# Mutating a minibinder against a DUF4440 protein

The target was a DUF4440 domain-containing protein from Burkholderiales, possibly a single domain of the full protein. The site lay mostly on β-strands, where valines and leucines sat among charged and polar residues.

Target sequence: MTCPNAQHADRTAAAAASPPDALQHAEAQIRDLIEARRLAWNAQDVAGYSRLLAVEAELTSATGKTAQGRDEILRLYLAQRQGVYRTAAITATVVQRIRFVTDEVAVAEASFAMTGVHTAAGVLPLVEGLNSYLLVRRAGSWVIWSMRALPTTAIGP

The starting binder, a 72-residue miniprotein, met this surface mainly through helices 2 and 3.

Starting sequence: MSSSSSSFSLKDFEEALKELKDYDDDFTPDQFKDIFKFFKELGEDNGNDPAYNRFYLNFALDIAKAVREQRR

Structure prediction before any mutation:
């Protein structure tokens, strides 16, 4: 998604006391990061997914499993792609809210939708939920420091 | 367990953050207030369901840890 006014923002580079363009730029970077995660996750682009994570990142998946550190997150991802997520796709991610805790730490809440999740009872037609992202700025880019998933799909009888 | 549907309280938020020694050195009072308001609004948006409020309290601890790591 391209903003037609992005090239116009260079006029505000010197305004340190009120940085609305800087904040808008950071929000756009965070939305792009969250979409990049969905795309890399769906494509099984392990290298692309890895680049979105802080080395010390922590993740809690929608299945309730946790992983501590980038390497463990990727191992969990690959294991789940051989099991519960073998035909899964994240079909939608909608960023609901972004809040900057500091100029280098942000929180984002996003809803998600997934298809193709395999359970003991069969393949679920739809899993929805919330992803709470904790993001940090490193070397001019944003990376995921933590993501916690809370599924909201009620599994009927 | 069985929790009330009451609002996310400041005391609960402060209790969650006490696990980090000297966490208040990482936040200005205004930043602390903004973070609390953010989680209170999230809890209210989800009907103050106790499972969501507990999830958000745990996430508040993660925020404090990240701020400390980023500043150190």
């Amino acid at each position: 998604m391209t903003c037609p006014n992005a090239q116009h923002a260079d006029r505000t580079a010197a305004a340190a006391a009120s940085p609305p363009d800087a904040l808008q730029h950071a929000e756009a970077q965070i939305r792009d990061l969250i979409e990049a995660r969905r795309l890399a996750w769906n494509a099984q682009d392990v290298a692309g997914y890895s680049r979105l994570l802080a080395v010390e990142a922590e993740l809690t998946s929608a299945t309730g499993k946790t992983a501590q550190g980038r390497d463990e997150i990727l191992r969990l991802y690959l294991a789940q792609r051989q099991g519960v997520y073998r035909t899964a796709a994240i079909t939608a991610t909608v960023v609901q809210r972004i809040r900057f805790v500091t100029d280098e730490v942000a929180v984002a809440e996003a809803s998600f939708a997934m298809t193709g999740v395999h359970t003991a009872a069969g393949v679920l037609p739809l899993v929805e939920g919330l992803n709470s992202y904790l993001l940090v700025r490193r070397a001019g880019s944003w990376v995921i420091w933590s993501m916690r998933a809370l599924p909201t799909t009620a599994i009927g009888p | 367990m069985s929790s009330s549907s009451s609002s996310f309280s400041l005391k609960d938020f402060e209790e969650a953050l006490k696990e980090l020694k000297d966490y208040d050195d990482d936040f200005t009072p205004d930043q602390f207030k903004d973070i609390f308001k953010f989680f209170k609004e999230l809890g209210e948006d989800n009907g103050n369901d106790p499972a969501y409020n507990r999830f958000y309290l745990n996430f508040a601890l993660d925020i404090a840890k990240a701020v400390r790591e980023q500043r150190r």

All structures and binding effects here were computed from modelled interfaces, not measured. Each candidate was made from, and compared with, the best design so far, called the template. Residues belong to the binder unless labelled as the target's.

## 1. D34E

The predicted effect of D34E was neutral for binding. In helix 2, D34 had hydrogen-bonded through its backbone to target R99. The longer glutamate only grazed that arginine, while F38 picked up target A108. The starting design remained the template.

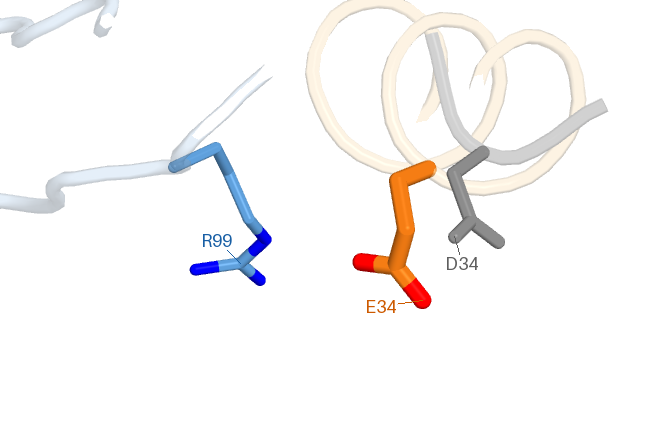
D34E near target R99, with the old side chain in gray, the new one in orange and target residues in blue. In every panel, a dashed line is a polar contact in that particular model; the text goes by what most predictions agree on, which may be fewer bonds.

## 2. D34R

D34R looked like a wash for predicted affinity. Arginine traded the bond to target R99 for one to the backbone of target F100, and Y56 lost its hydrogen bond to target E109. Position 34 seemed to tolerate either charge, and the template stayed.

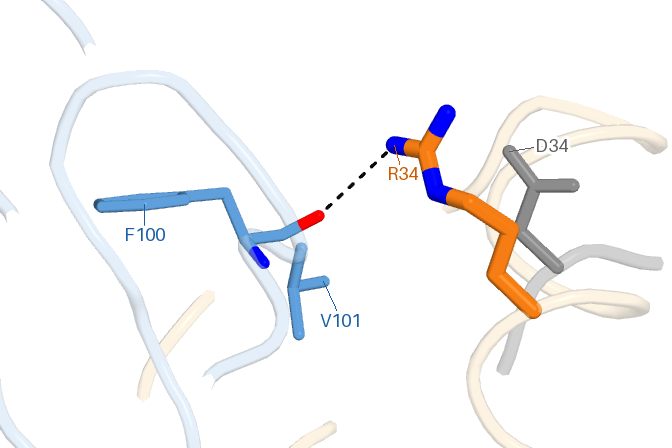
D34R with target F100 and V101.

## 3. D62Q and R71N

Introducing D62Q and R71N left predicted binding steady. In helix 3, D62 had formed a salt bridge with target R148 while lying near the like-charged target E58. Glutamine gave up both attraction and repulsion, which may have cancelled, and rested against that glutamate. Position 71 made no lasting contact either way, and F59 slipped off target V107. Neither mutation was kept.

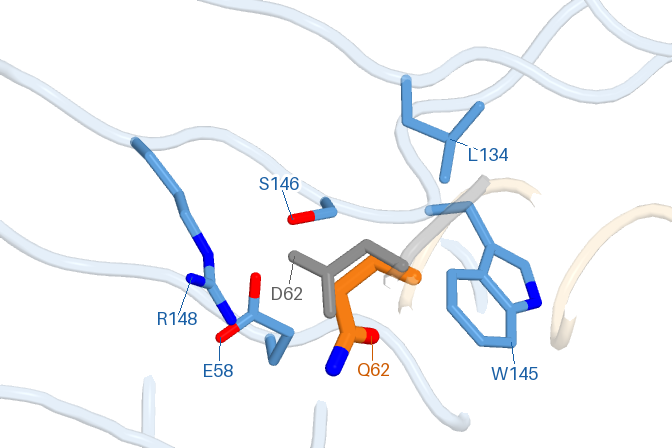
D62Q among target E58, L134, W145, S146 and R148.

## 4. F38K and E69L

With F38K and E69L, predicted affinity went down, and the pair was dropped. F38, in helix 2, had lain across target R97, R99 and V107, whereas E69, in helix 3, had only brushed target W145. The mutant could not be placed reliably. Lysine between arginines was a plausible cause, though the pairing left that unproven.

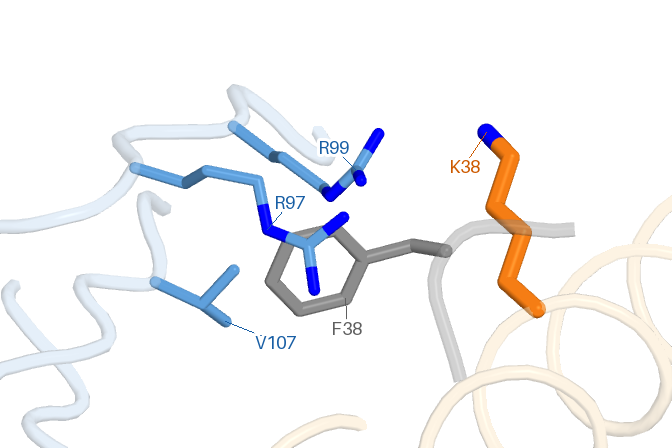
F38K with target R97, R99 and V107.

## 5. Q31F and Y52W

In the Q31F and Y52W variant, the binder's predicted hold was weaker. Q31, in helix 2, had hydrogen-bonded to the backbone of target V101, which a phenylalanine side chain cannot do. Y52, in helix 3, had covered target L130, L150 and T152. The new complex was too uncertain to assign blame, and both mutations were discarded.

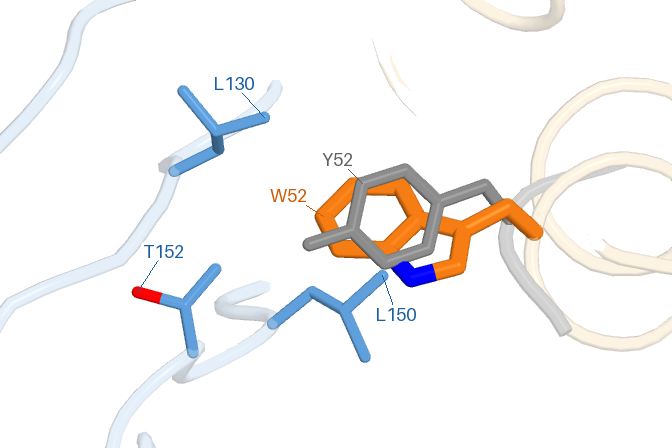
Y52W with target L130, L150 and T152.

## 6. D45L

The D45L variant kept its predicted affinity. Leucine removed a salt bridge from helix 2 to target R97 and found no stable partner, and Y56 lost its bond to target E109. The bridge apparently contributed little, as is common for exposed ion pairs. The template was unchanged.

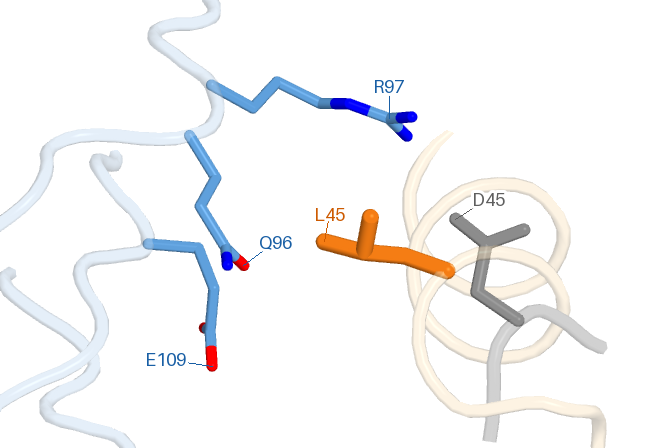
D45L near target Q96, R97 and E109.

## 7. F36R and Q70M

F36R with Q70M was computed to be neutral for binding. Position 36, in helix 2, stayed clear of the target. Near the end of helix 3, Q70 had hydrogen-bonded to target R138 and the backbone of target R137. Methionine retained contact with target V105 and V136 and leaned on target R138, so packing may have replaced the bonds. Neither was adopted.

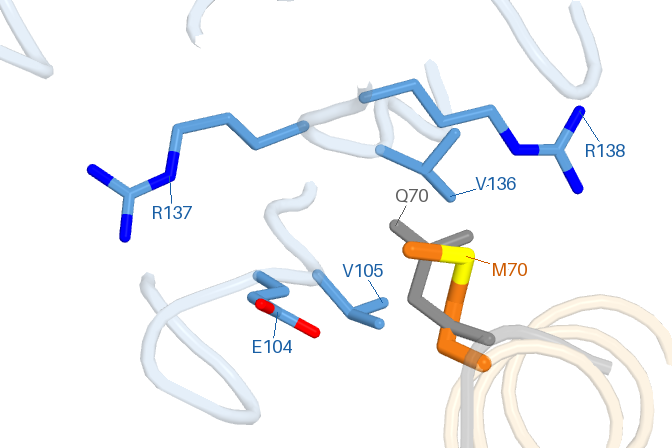
Q70M among target E104, V105, V136, R137 and R138.

## 8. Y52R and K65Q

The Y52R and K65Q mutant looked no different in predicted affinity. Arginine reached target L150 but not target L130 or T152, while glutamine, further along helix 3, lay against target W145 as lysine had. Y56 and F59 also let go of target E109 and V107, respectively. The ring at 52 seemed dispensable, but the template stood.

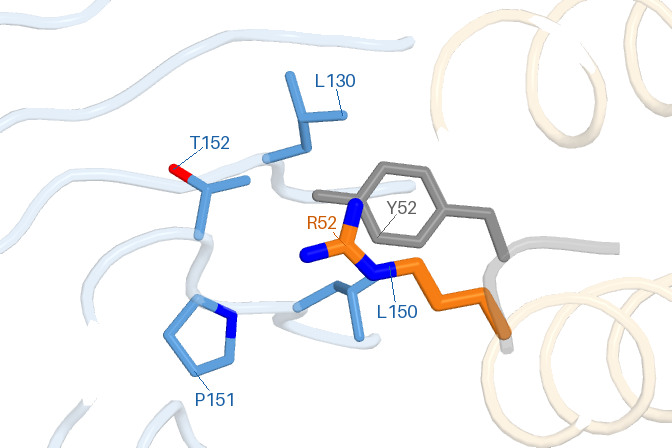
Y52R with target L130, L150, P151 and T152.

## 9. I63L

Introducing I63L gave tighter predicted binding. In helix 3, isoleucine had sat on target V101, V107 and L134, and leucine touched only the valines. The contacts therefore did not explain the gain, although leucine generally suits a helix better than β-branched isoleucine does. This candidate became the template.

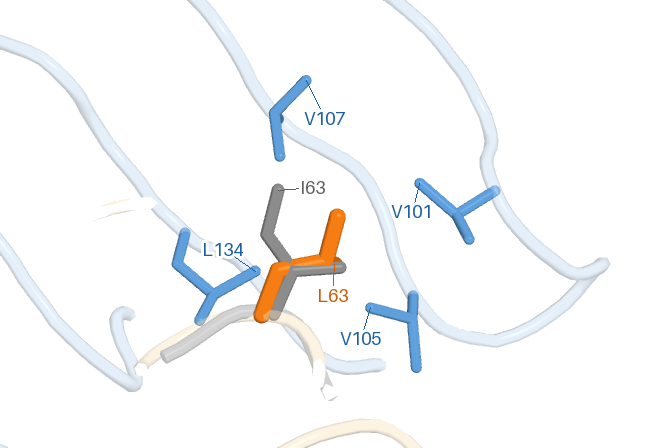
I63L among target V101, V105, V107 and L134.

## 10. L42I and F55N

For L42I with F55N, predicted affinity fell. Position 42, in helix 2, still met target R97 and E109. F55, in helix 3, had spread over target S132, R148, A149 and L150, whereas the small asparagine just skimmed target R148 and L150. That loss seemed the likelier cause, even though Y52 gained contact with target T152. The pair was set aside.

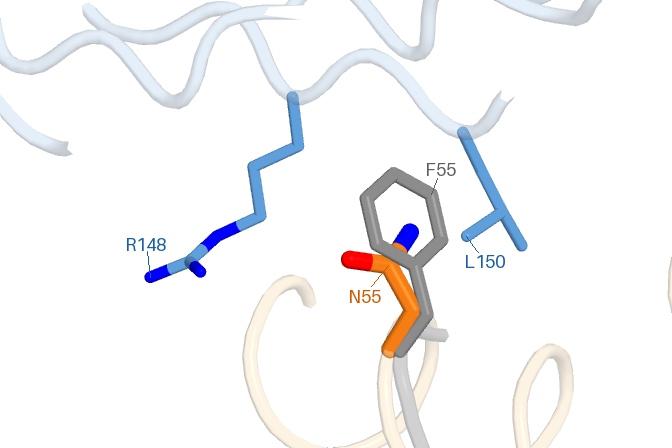
F55N with target R148 and L150, the old binder laid onto the new pose.

## 11. F38R

In the F38R variant, the predicted hold was far weaker, and the mutation was rejected. No dependable binding arrangement emerged. As with lysine, a positive charge had replaced the ring lying on target R97, R99 and V107, this time with no accompanying mutation. Repulsion and lost nonpolar packing probably both mattered.

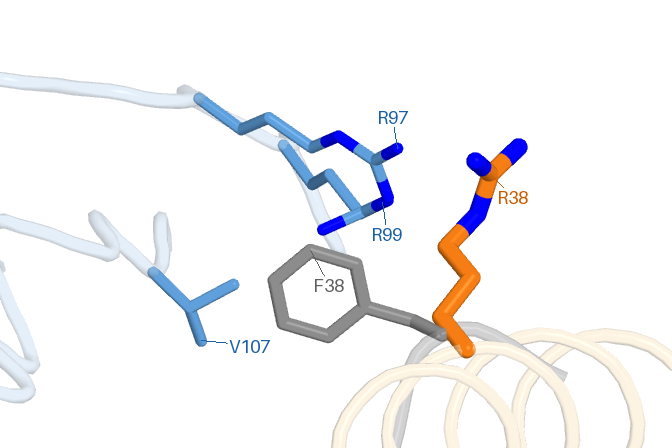
F38R with target R97, R99 and V107.

## 12. F55R

The F55R variant lost predicted affinity and was not kept. Of the ring's former partners, arginine retained only target L150. A flexible, positive side chain was presumably a poor match for a patch that included target R148.

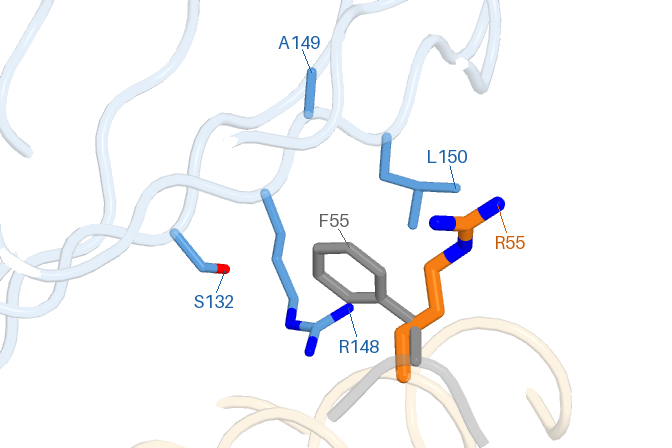
F55R with target S132, R148, A149 and L150.

## 13. Q31I

Q31I was predicted to be strongly unfavorable for binding. Isoleucine could not reproduce the hydrogen bond to the backbone of target V101 and hardly reached that residue. Together with the Q31F candidate, this suggested that nonpolar side chains did not suit the position. Glutamine stayed.

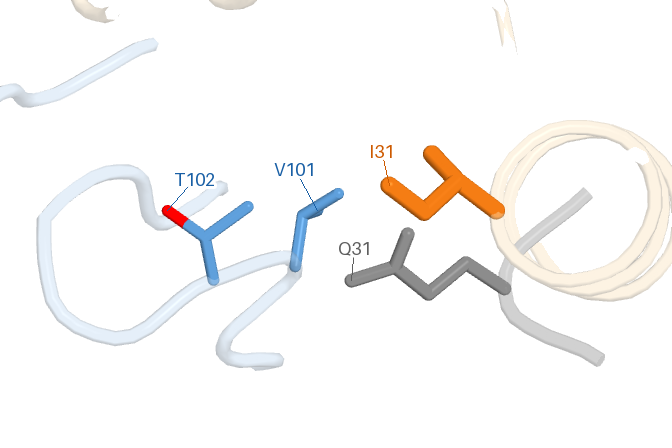
Q31I near target V101 and T102.

## 14. F55H

F55H looked like an improvement in predicted affinity. Histidine still lay against target R148 and L150 and added a hydrogen bond to target S132, while N58 also came to rest on target R148. Unlike asparagine or arginine, it offered a flat aromatic ring along with hydrogen bonding, which may explain the difference. F55H joined I63L in the template.

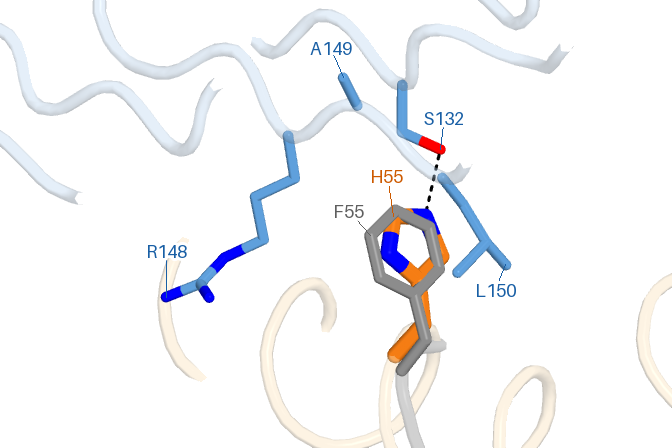
F55H with target S132, R148, A149 and L150.

## 15. V67L

Introducing V67L loosened predicted binding. The larger side chain in helix 3 reached target V101 as well as target V105, and K65 gained a salt bridge with target E58. However, L63 came away from target V107, so the added bulk may have unseated its neighbor. Valine was retained.

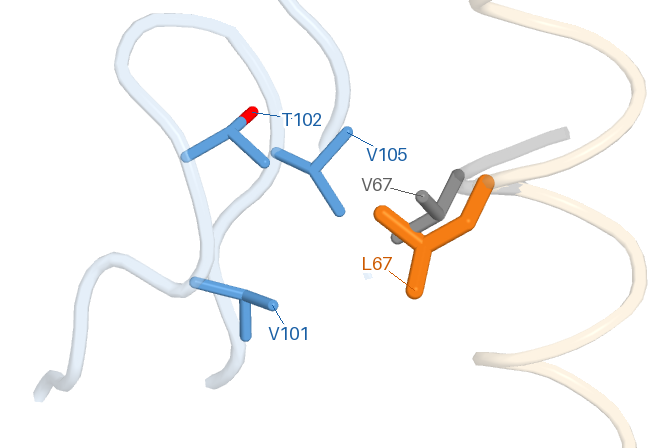
V67L with target V101, T102 and V105.

## 16. E41S and F59V

With E41S and F59V, predicted affinity went up. In helix 2, E41 no longer made a lasting contact in this template, whereas serine hydrogen-bonded to target R97. In helix 3, F59 had spanned target V107, S132, Y133, L134 and R148, and valine touched only the serine.

Elsewhere, D34 gained a salt bridge with target R99, D62 shifted its packing from target S146 to target L134 and R148, and A66 left target L134. The smaller residues may have let the helices settle differently, but neither could be credited alone. Both entered the template.

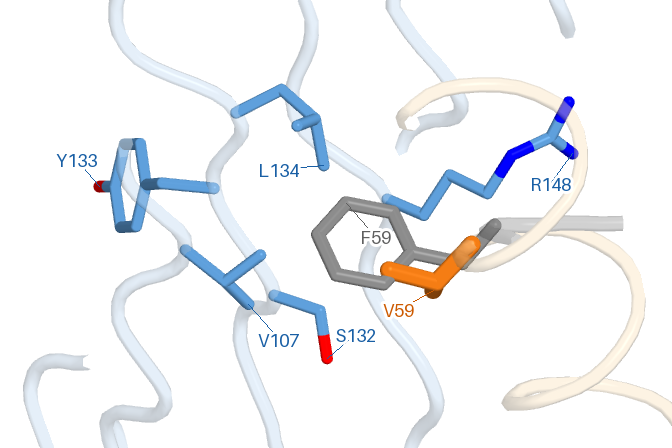
F59V among target V107, S132, Y133, L134 and R148.

## 17. D34S

In the D34S variant, the predicted hold was essentially unchanged. Serine replaced the salt bridge to target R99 with a hydrogen bond, and D62 lost its packing against target R148. Position 34 again appeared permissive, and aspartate stayed.

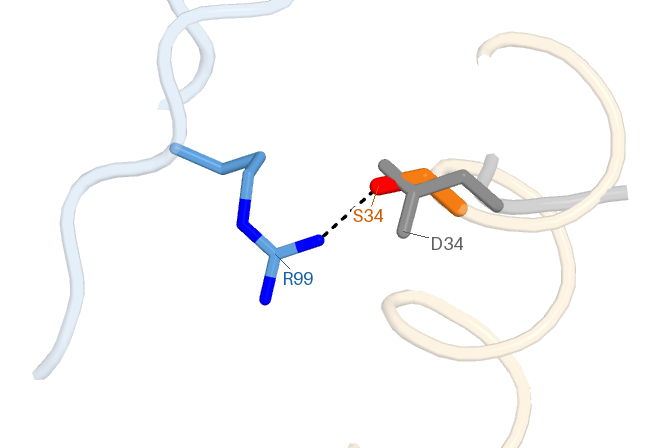
D34S with target R99.

## What this target wants from a binder

The best design carried E41S, F55H, F59V and I63L. Its interface was modelled with confidence, and its predicted binding was far better than the starting design's.

Final sequence: MSSSSSSFSLKDFEEALKELKDYDDDFTPDQFKDIFKFFKSLGEDNGNDPAYNRHYLNVALDLAKAVREQRR

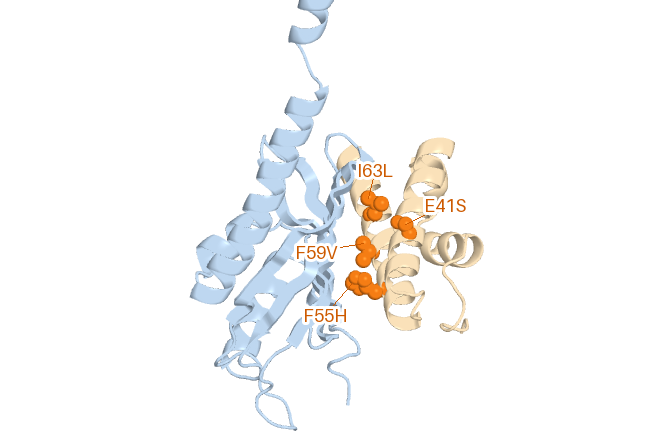
The final complex, with the target in pale blue, the binder in pale orange and the side chains changed from the start as orange spheres.

On helix 2, the predictions favored keeping phenylalanine at 38, across target R97, R99 and V107, and avoiding positive charge there. They also favored glutamine over nonpolar residues at 31, although it was not among the final contacts.

On helix 3, they favored histidine at 55, a ring able to hydrogen-bond to target S132 while covering target R148 and L150. Arginine there fared worse, as did the candidate with asparagine. The patch of target V101, V105, V107 and L134 suited aliphatic residues of the right shape, with leucine at 63 and valine rather than leucine at 67. Small residues at 41 and 59 were favored as a pair.

Positions 34, 45, 52, 62, 65 and 70 tolerated some substitutions without predicted gain. Overall, the predictions favored well-fitted side chains at 38, 55, 63 and 67 over extra bulk or any particular salt bridge.